# Side-chain substitutions in a minibinder against the molybdopterin synthase sulfur carrier subunit

A binder at this site had to cover exposed nonpolar side chains while accommodating the charged and polar groups among them. The target, the molybdopterin synthase sulfur carrier subunit from Actinomyces, presented leucines and a phenylalanine on its strands, close to an arginine and an aspartate. Neighbouring loops added serines, prolines and another phenylalanine.

Target sequence: MPPSPETASTAHAESLPETSSESPPETLSVTLRYFAAAAEAAGHPEERLDLPAGTTLAGLREQLAGRDLEMARVIPICSFLVNSVSTPADSLTPLAHGDAVDVLPPFAGG

Starting design, a helical minibinder of 88 residues: SREQKRRAQNFVDFAKSKAEGYFEDIPEAQRAYDEIMRMGESGDFDFERIADLLQRMISELRRLGGDNKNQLATLERLREKFRRLANQ

Predicted complex (target, then binder):
């Protein structure tokens, strides 16, 4: 299957992962939507991202903040609204495959 | 459904955590906010009504003007979430 680049549409890479696990999916896919200052920093209004299974919202935030200087400045002050397709009530937010993640600017005090 | 109620509760809790106190000087928006919070406390959600109340809050901020694009972005996104719930 495709390598883990940021693009969502390429489906024909054929390199094998170094370790193949049987059965459980090894990655999950989320859709990020950025609003206002977050969209300006990201450079686009949304993206699909493939992540290792088990990635948490905290891990996602660190990955996004590590992309460049603008994201490092903006991501720590954003709010993240996660919309799980199966169990949206879990506020401690392990990410699930198919999650929609809204990256919203600070609401007040900003 | 139970899943829809869980999503609605999460969205209302999010709105409370971010917007508490913000509307206290905007009476029409504060009344809409309070009605949404009462639904969160009771667990008896009317998704279409919440979306309408969010629209009132948005309209009040747009009419008043000023530097409120961050607030508008969040309220507009929440309104979309509740409109989707109402259509499920």
């Amino acid at each position: 299957m495709p390598p883990s680049p940021e693009t969502a549409s390429t489906a024909h890479a054929e390199s094998l992962p170094e370790t193949s696990s049987e059965s459980p999916p090894e990655t999950l896919s989320v859709t990020l939507r950025y609003f206002a200052a977050a969209a300006e920093a990201a450079g686009h209004p949304e993206e699909r991202l493939d992540l290792p299974a088990g990635t948490t919202l905290a891990g996602l935030r660190e990955q996004l903040a590590g992309r460049d200087l603008e994201m490092a400045r903006v991501i720590p002050i954003c709010s993240f609204l996660v919309n799980s397709v199966s169990t949206p009530a879990d506020s401690l937010t392990p990410l699930a495959h198919g999650d929609a993640v809204d990256v919203l600017p600070p609401f007040a005090g900003g | 459904s139970r899943e829809q109620k869980r999503r609605a509760q999460n969205f209302v809790d999010f709105a409370k955590s971010k917007a508490e106190g913000y509307f206290e000087d905007i009476p029409e928006a504060q009344r809409a906010y309070d009605e949404i919070m009462r639904m969160g406390e009771s667990g008896d959600f009317d998704f279409e009504r919440i979306a309408d109340l969010l629209q009132r809050m948005i309209s009040e901020l747009r009419r008043l003007g000023g530097d409120n694009k961050n607030q508008l972005a969040t309220l507009e996104r929440l309104r979309e979430k509740f409109r989707r719930l109402a259509n499920q």

Each effect reported here rested on a model's rating of a predicted interface, so neither structures nor outcomes were measured. A script chose the substitutions, and each trial was built on and compared with the current lead, the best design up to that point.

## The Phe107 loop and the adjoining strands

In trial 1, binder Ala19 to Phe was predicted to impair binding severely. Ala19, in helix 1, had rested against target Phe107, as had binder Lys18, Tyr22, Phe23, Gln71, Thr74 and Leu75. The variant could not be placed reliably on the target, so its contacts were unknown. A rigid ring may have been the wrong shape to join this cluster.

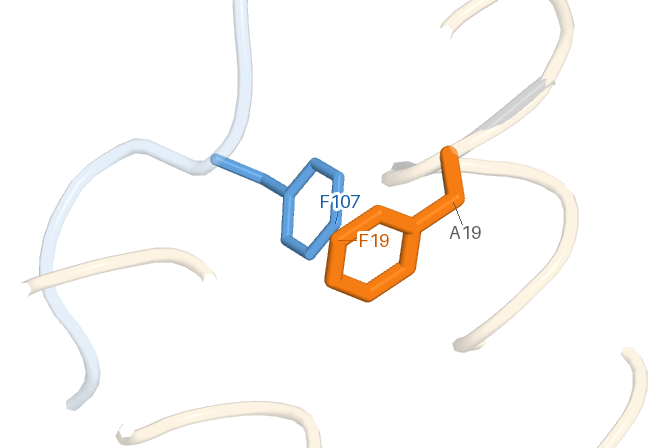
Binder Ala19 to Phe beside target Phe107, with the variant laid onto the earlier pose, the old side chain in gray, the new one in orange and the target residue in blue. These views use one predicted model apiece and draw its polar contacts as dashes; the text follows the consensus of the predictions, so the two can differ.

Trial 2 changed binder Thr74 to Gln, and the design ranked far lower. From helix 4, the threonine had packed against target Phe107, whereas the glutamine variant yielded no dependable model of the complex. Threonine holds a methyl group close to the backbone, and a longer chain ending in a polar amide plausibly made a poorer surface for the ring.

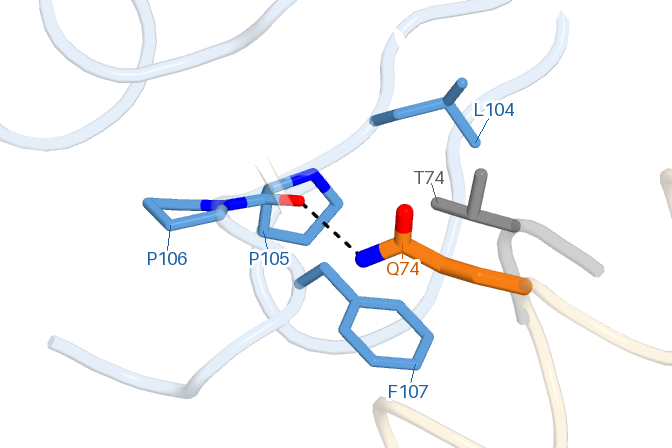
Binder Thr74 to Gln, with target Leu104, Pro105, Pro106 and Phe107.

Binder Lys81 to Arg, in trial 3, also ranked far below the current lead. This helix 4 lysine had formed a salt bridge with target Asp102. Arginine preserved the charge, yet the binder's position became uncertain. Its broad, flat guanidinium group may have required a different geometry, although the contacts did not explain so large a loss.

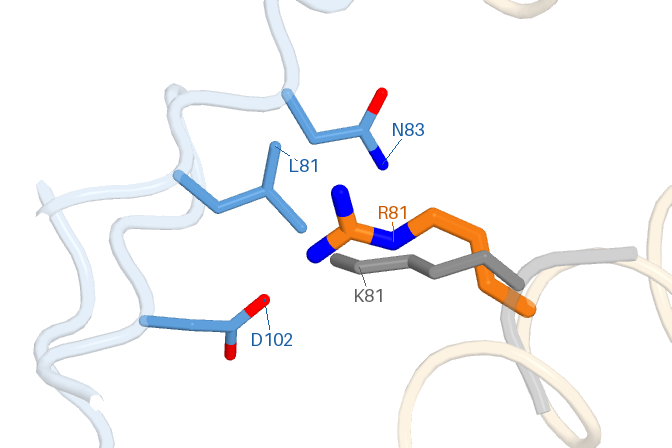
Binder Lys81 to Arg, superimposed on the earlier pose near target Leu81, Asn83 and Asp102.

For trial 4, binder Ala73 to Leu, the prediction was a large impairment of binding. The alanine, in helix 4, had only grazed target Phe35, Leu104 and Pro105. Leucine is chemically suited to such nonpolar neighbours, but no trustworthy arrangement emerged. Light contact had perhaps left less free space than a branched side chain needed.

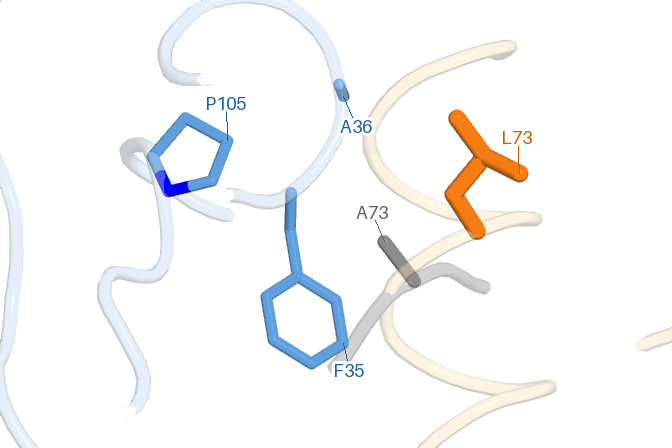
Binder Ala73 to Leu, with target Phe35, Ala36 and Pro105.

## Helix 1 and the loop after it

Trial 5 combined binder Glu3 to Lys with Phe14 to Tyr and ranked far lower. Glu3 had made no persistent target contact, while Phe14 had lain across target Ser79, Leu81 and Leu104. The variant's placement was unresolved. Burying a hydroxyl beside two leucines could have been costly, but that effect could not be separated from the charge reversal.

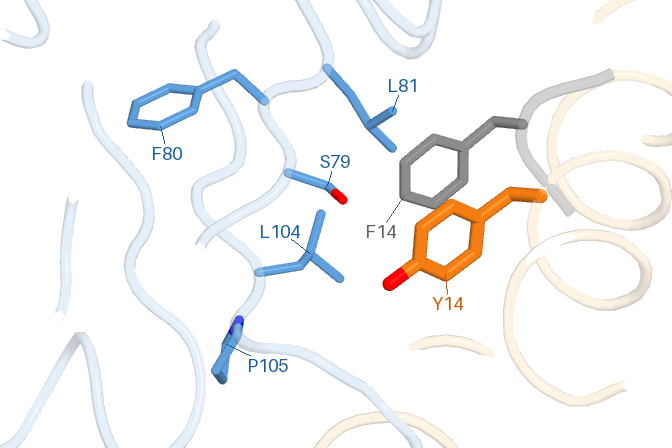
Binder Phe14 to Tyr, with target Ser79, Phe80, Leu81, Leu104 and Pro105.

In trial 6, binder Tyr22 to His was predicted to impair binding greatly. The tyrosine had reached target Phe107 from the loop after helix 1, and with histidine the complex could no longer be modelled with confidence. The smaller, more polar imidazole probably offered less hydrophobic surface to the target ring.

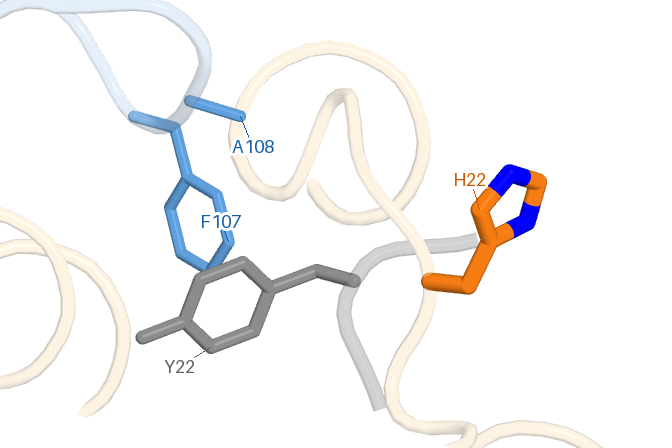
Binder Tyr22 to His, overlaid on the earlier pose beside target Phe107 and Ala108.

With binder Ala19 to Val, trial 7 ranked far lower. Alanine's contact with target Phe107 gave way to an uncertain binding arrangement. Valine branches immediately beside the backbone and is less favourable in helices than alanine. Taken with the phenylalanine result, this suggested that added hydrophobicity was not sufficient here and that shape mattered.

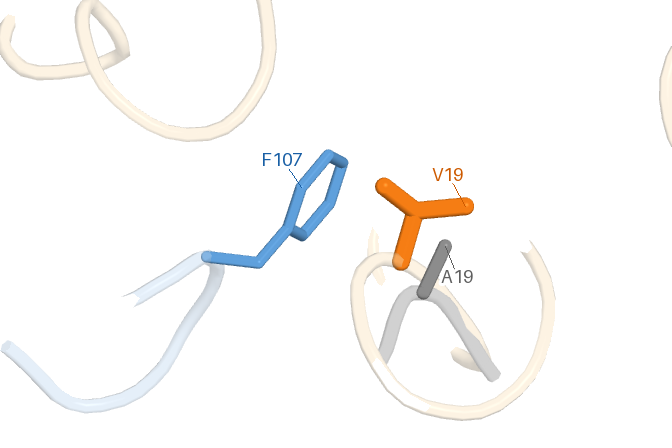
Binder Ala19 to Val, laid onto the earlier pose next to target Phe107.

Trial 8 paired binder Arg7 to Met with Phe14 to Tyr, and predicted binding was heavily impaired. Arg7 had only brushed target Ser84, in contrast to the packing of Phe14 on the strands, and the variant gave no reliable contacts. Two unfavourable pairs now shared Tyr14. That cast suspicion on its hydroxyl, though neither trial isolated it.

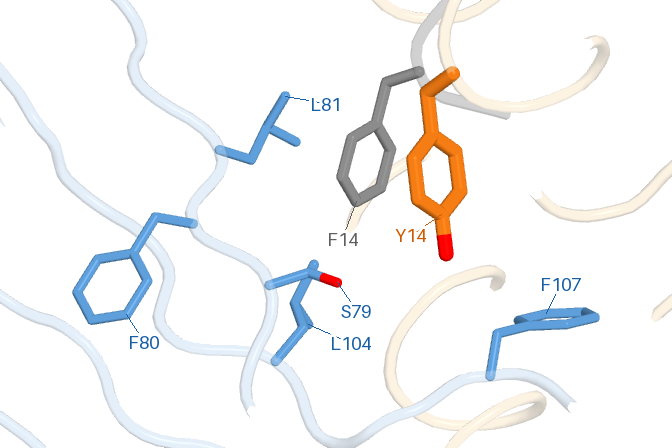
Binder Phe14 to Tyr, superimposed on the earlier pose among target Ser79, Phe80, Leu81, Leu104 and Phe107.

Trial 9 paired binder Arg2 to Glu with Ala15 to Met and was predicted to improve binding. Neither helix 1 position touched the target consistently before or after, so direct contacts did not explain the gain. Glutamate near a helix's amino terminus can stabilise it, and methionine might have improved packing within the binder, but neither could be credited alone. Both substitutions were carried forward in the current lead.

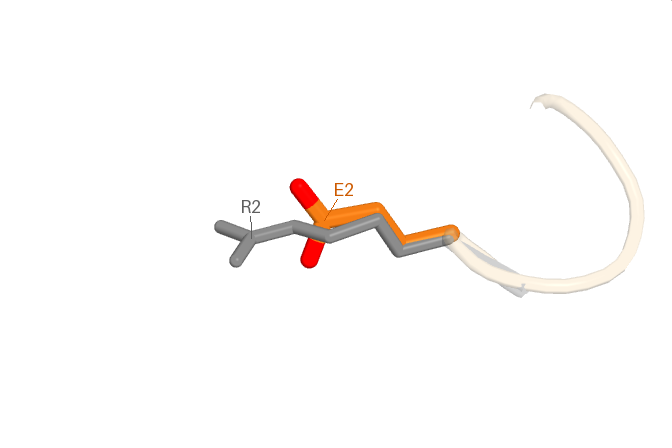
Binder Arg2 to Glu, with the old binder laid onto the new pose and no target residue near enough to draw.

In trial 10, binder Phe11 to Tyr together with Ala73 to Ile ranked far lower. In the current lead, Phe11 had packed against target Ser84, and Ala73 had lightly touched target Phe35, Ala36 and Leu104. No convincing complex was obtained for the variant. The result echoed that of leucine at position 73 and was consistent with limited room there, although a contribution from Tyr11 remained possible.

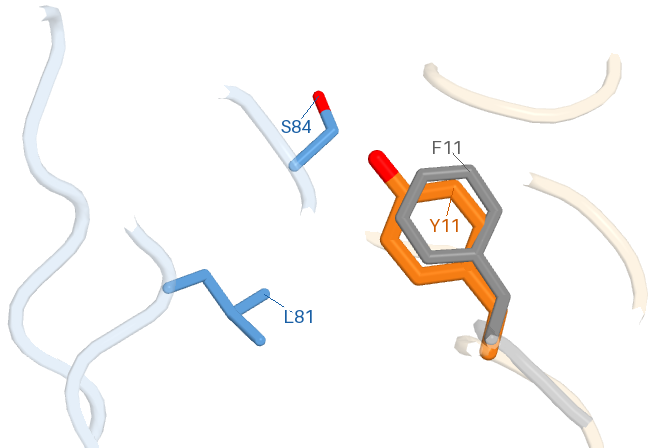
Binder Phe11 to Tyr, overlaid on the earlier pose near target Leu81 and Ser84.

Binder Tyr22 to Phe left the ranking essentially unchanged in trial 11. Either ring packed against target Phe107. Elsewhere, binder Arg7 gained a hydrogen bond to the backbone of target Ser84, and binder Arg77 lost its packing against target Leu104. Set beside the histidine result, this implied that the six-membered ring mattered more than its hydroxyl. The current lead kept Tyr22.

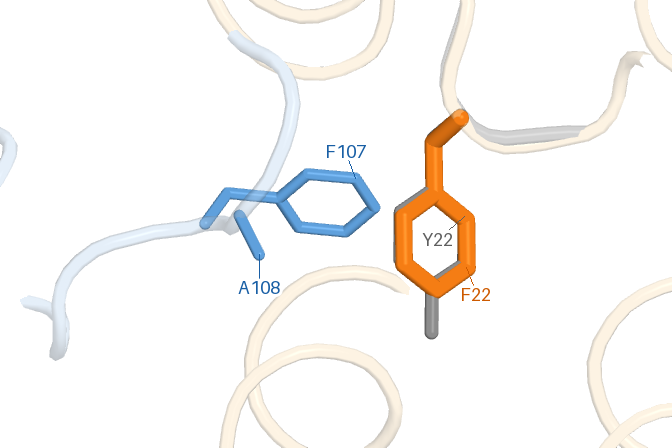
Binder Tyr22 to Phe beside target Phe107 and Ala108, with the old binder laid onto the new pose.

Trial 12 changed binder Ala19 to Met, and the design ranked far higher. Like alanine, methionine packed against target Phe107. Binder Asn10 and Lys81 gained packing against target Ser86 and Ser84, respectively, while binder Phe14 lost its contact with target Leu81 and binder Lys18 its contact with target Phe107.

Flexible, unbranched and well suited to helices, methionine may have fitted around the ring as phenylalanine and valine could not. Those two had been tested before Glu2 and Met15 were present, however, so the background might also have mattered. Met19 was carried forward in the current lead.

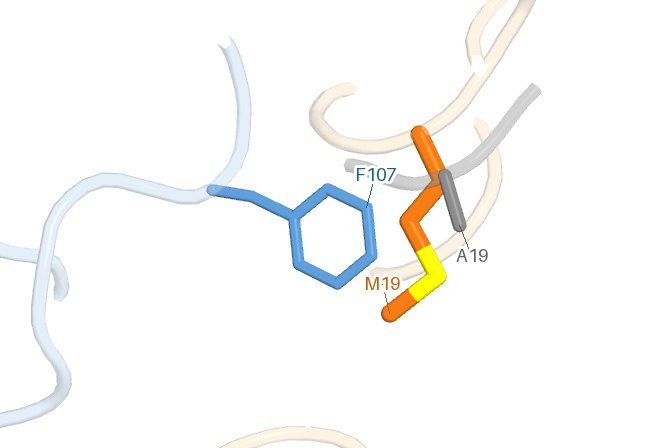
Binder Ala19 to Met, with target Phe107.

## Helix 4 and the polar rim of the site

In trial 13, binder Asn70 to Ile was predicted to impair binding sharply. The asparagine had hydrogen-bonded to the backbone of target Ala37 and rested against target Pro105. The isoleucine variant had no well-defined position on the target. A hydrocarbon side chain cannot make that hydrogen bond, which probably contributed to the loss.

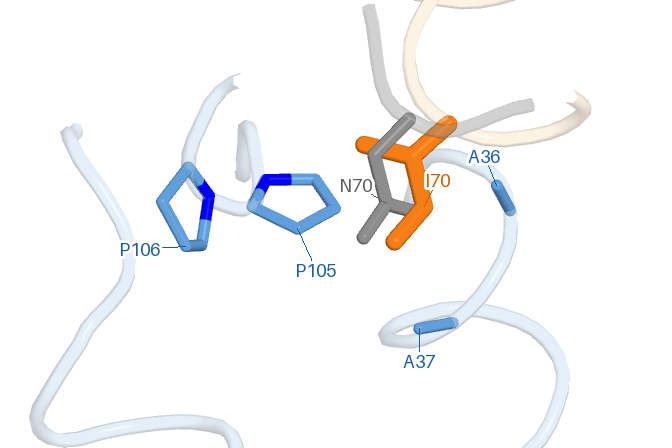
Binder Asn70 to Ile, with target Ala36, Ala37, Pro105 and Pro106.

Binder Lys69 to Pro, in trial 14, ranked far below the current lead. Lysine's salt bridge with target Glu40 was replaced by a glancing contact with target Ala36. Binder Phe14 regained target Leu81, but binder Asn10 lost both its packing and its hydrogen bond at target Ser86, and binder Lys81 no longer packed against target Ser84. Proline removes the charge and restricts the backbone, so these distant changes may have reflected a shift in how the binder sat.

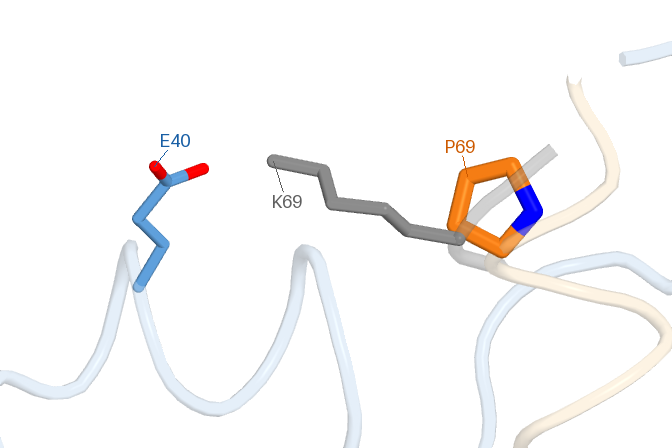
Binder Lys69 to Pro, with target Glu40.

Trial 15, binder Leu75 to Phe, brought a large predicted impairment of binding. Leucine had formed part of the enclosure around target Phe107, and the variant could not be positioned with any certainty. A wider, rigid ring possibly crowded the target side chain or the neighbouring binder residues.

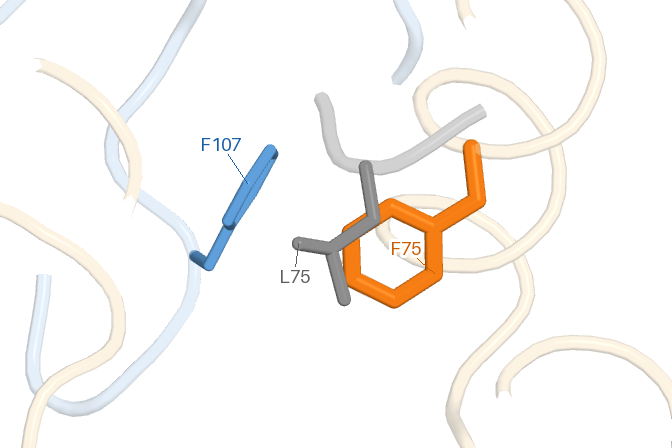
Binder Leu75 to Phe, with target Phe107.

Trial 16 combined binder Phe11 to Tyr with Arg77 to Lys and ranked about level with the current lead. Tyr11 kept the packing against target Ser84 and added a hydrogen bond to its backbone. Lys77 retained the salt bridge with target Asp102 and the packing against Phe35 and Leu104, added Leu81, and remained near the like charge of target Arg33.

Elsewhere, binder Arg7 gained contact with target Val85, while binder Lys81 lost its salt bridge with target Asp102. The gains and the loss may have offset each other. Neither substitution was retained.

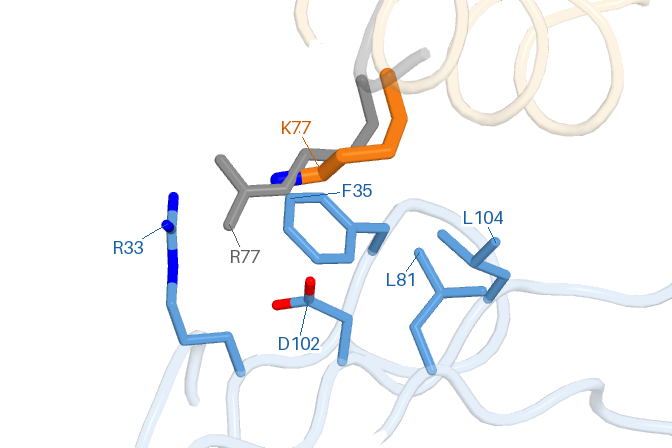
Binder Arg77 to Lys, with target Arg33, Phe35, Leu81, Asp102 and Leu104.

## The whole interface

The best design was that of trial 12, carrying Arg2 to Glu, Ala15 to Met and Ala19 to Met. It ranked far higher than the starting design, and its interface was predicted with confidence.

Final sequence: SEEQKRRAQNFVDFMKSKMEGYFEDIPEAQRAYDEIMRMGESGDFDFERIADLLQRMISELRRLGGDNKNQLATLERLREKFRRLANQ

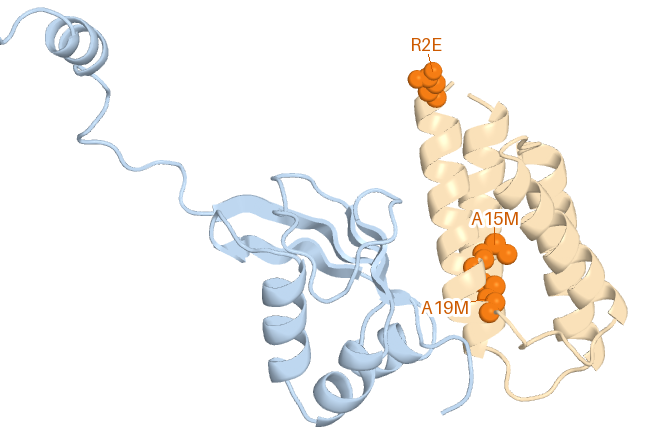
The final complex, with the target in pale blue, the binder in pale orange and the side chains that differ from the start as orange spheres.

The predictions favoured a closely fitted enclosure for target Phe107, formed by binder Met19, Tyr22, Phe23, Gln71, Thr74 and Leu75, with Gln71 also hydrogen-bonding to its backbone. Among the residues tried, they preferred a flexible nonpolar chain at 19, a six-membered aromatic ring at 22, compact threonine at 74 and leucine at 75. Binder Phe11 and Phe14 extended the packing to target Ser84, Ser79, Ser86 and Leu104, while Glu2 and Met15 were favoured as a pair without steady target contact.

Around this centre, the favoured design hydrogen-bonded to the target backbone through Asn10 and Asn70. It also placed positive charges opposite target Glu40, through Lys69, and target Asp102, through Arg77 and Lys81. Lysine was tolerated at 77 alongside Tyr11, whereas arginine was disfavoured at 81.

The predictions also argued against phenylalanine or valine at binder position 19, histidine at 22, proline at 69, isoleucine at 70, bulky branched residues at 73, glutamine at 74 and phenylalanine at 75. Tyrosine at 14 appeared unfavourable too, on the weaker evidence of paired substitutions.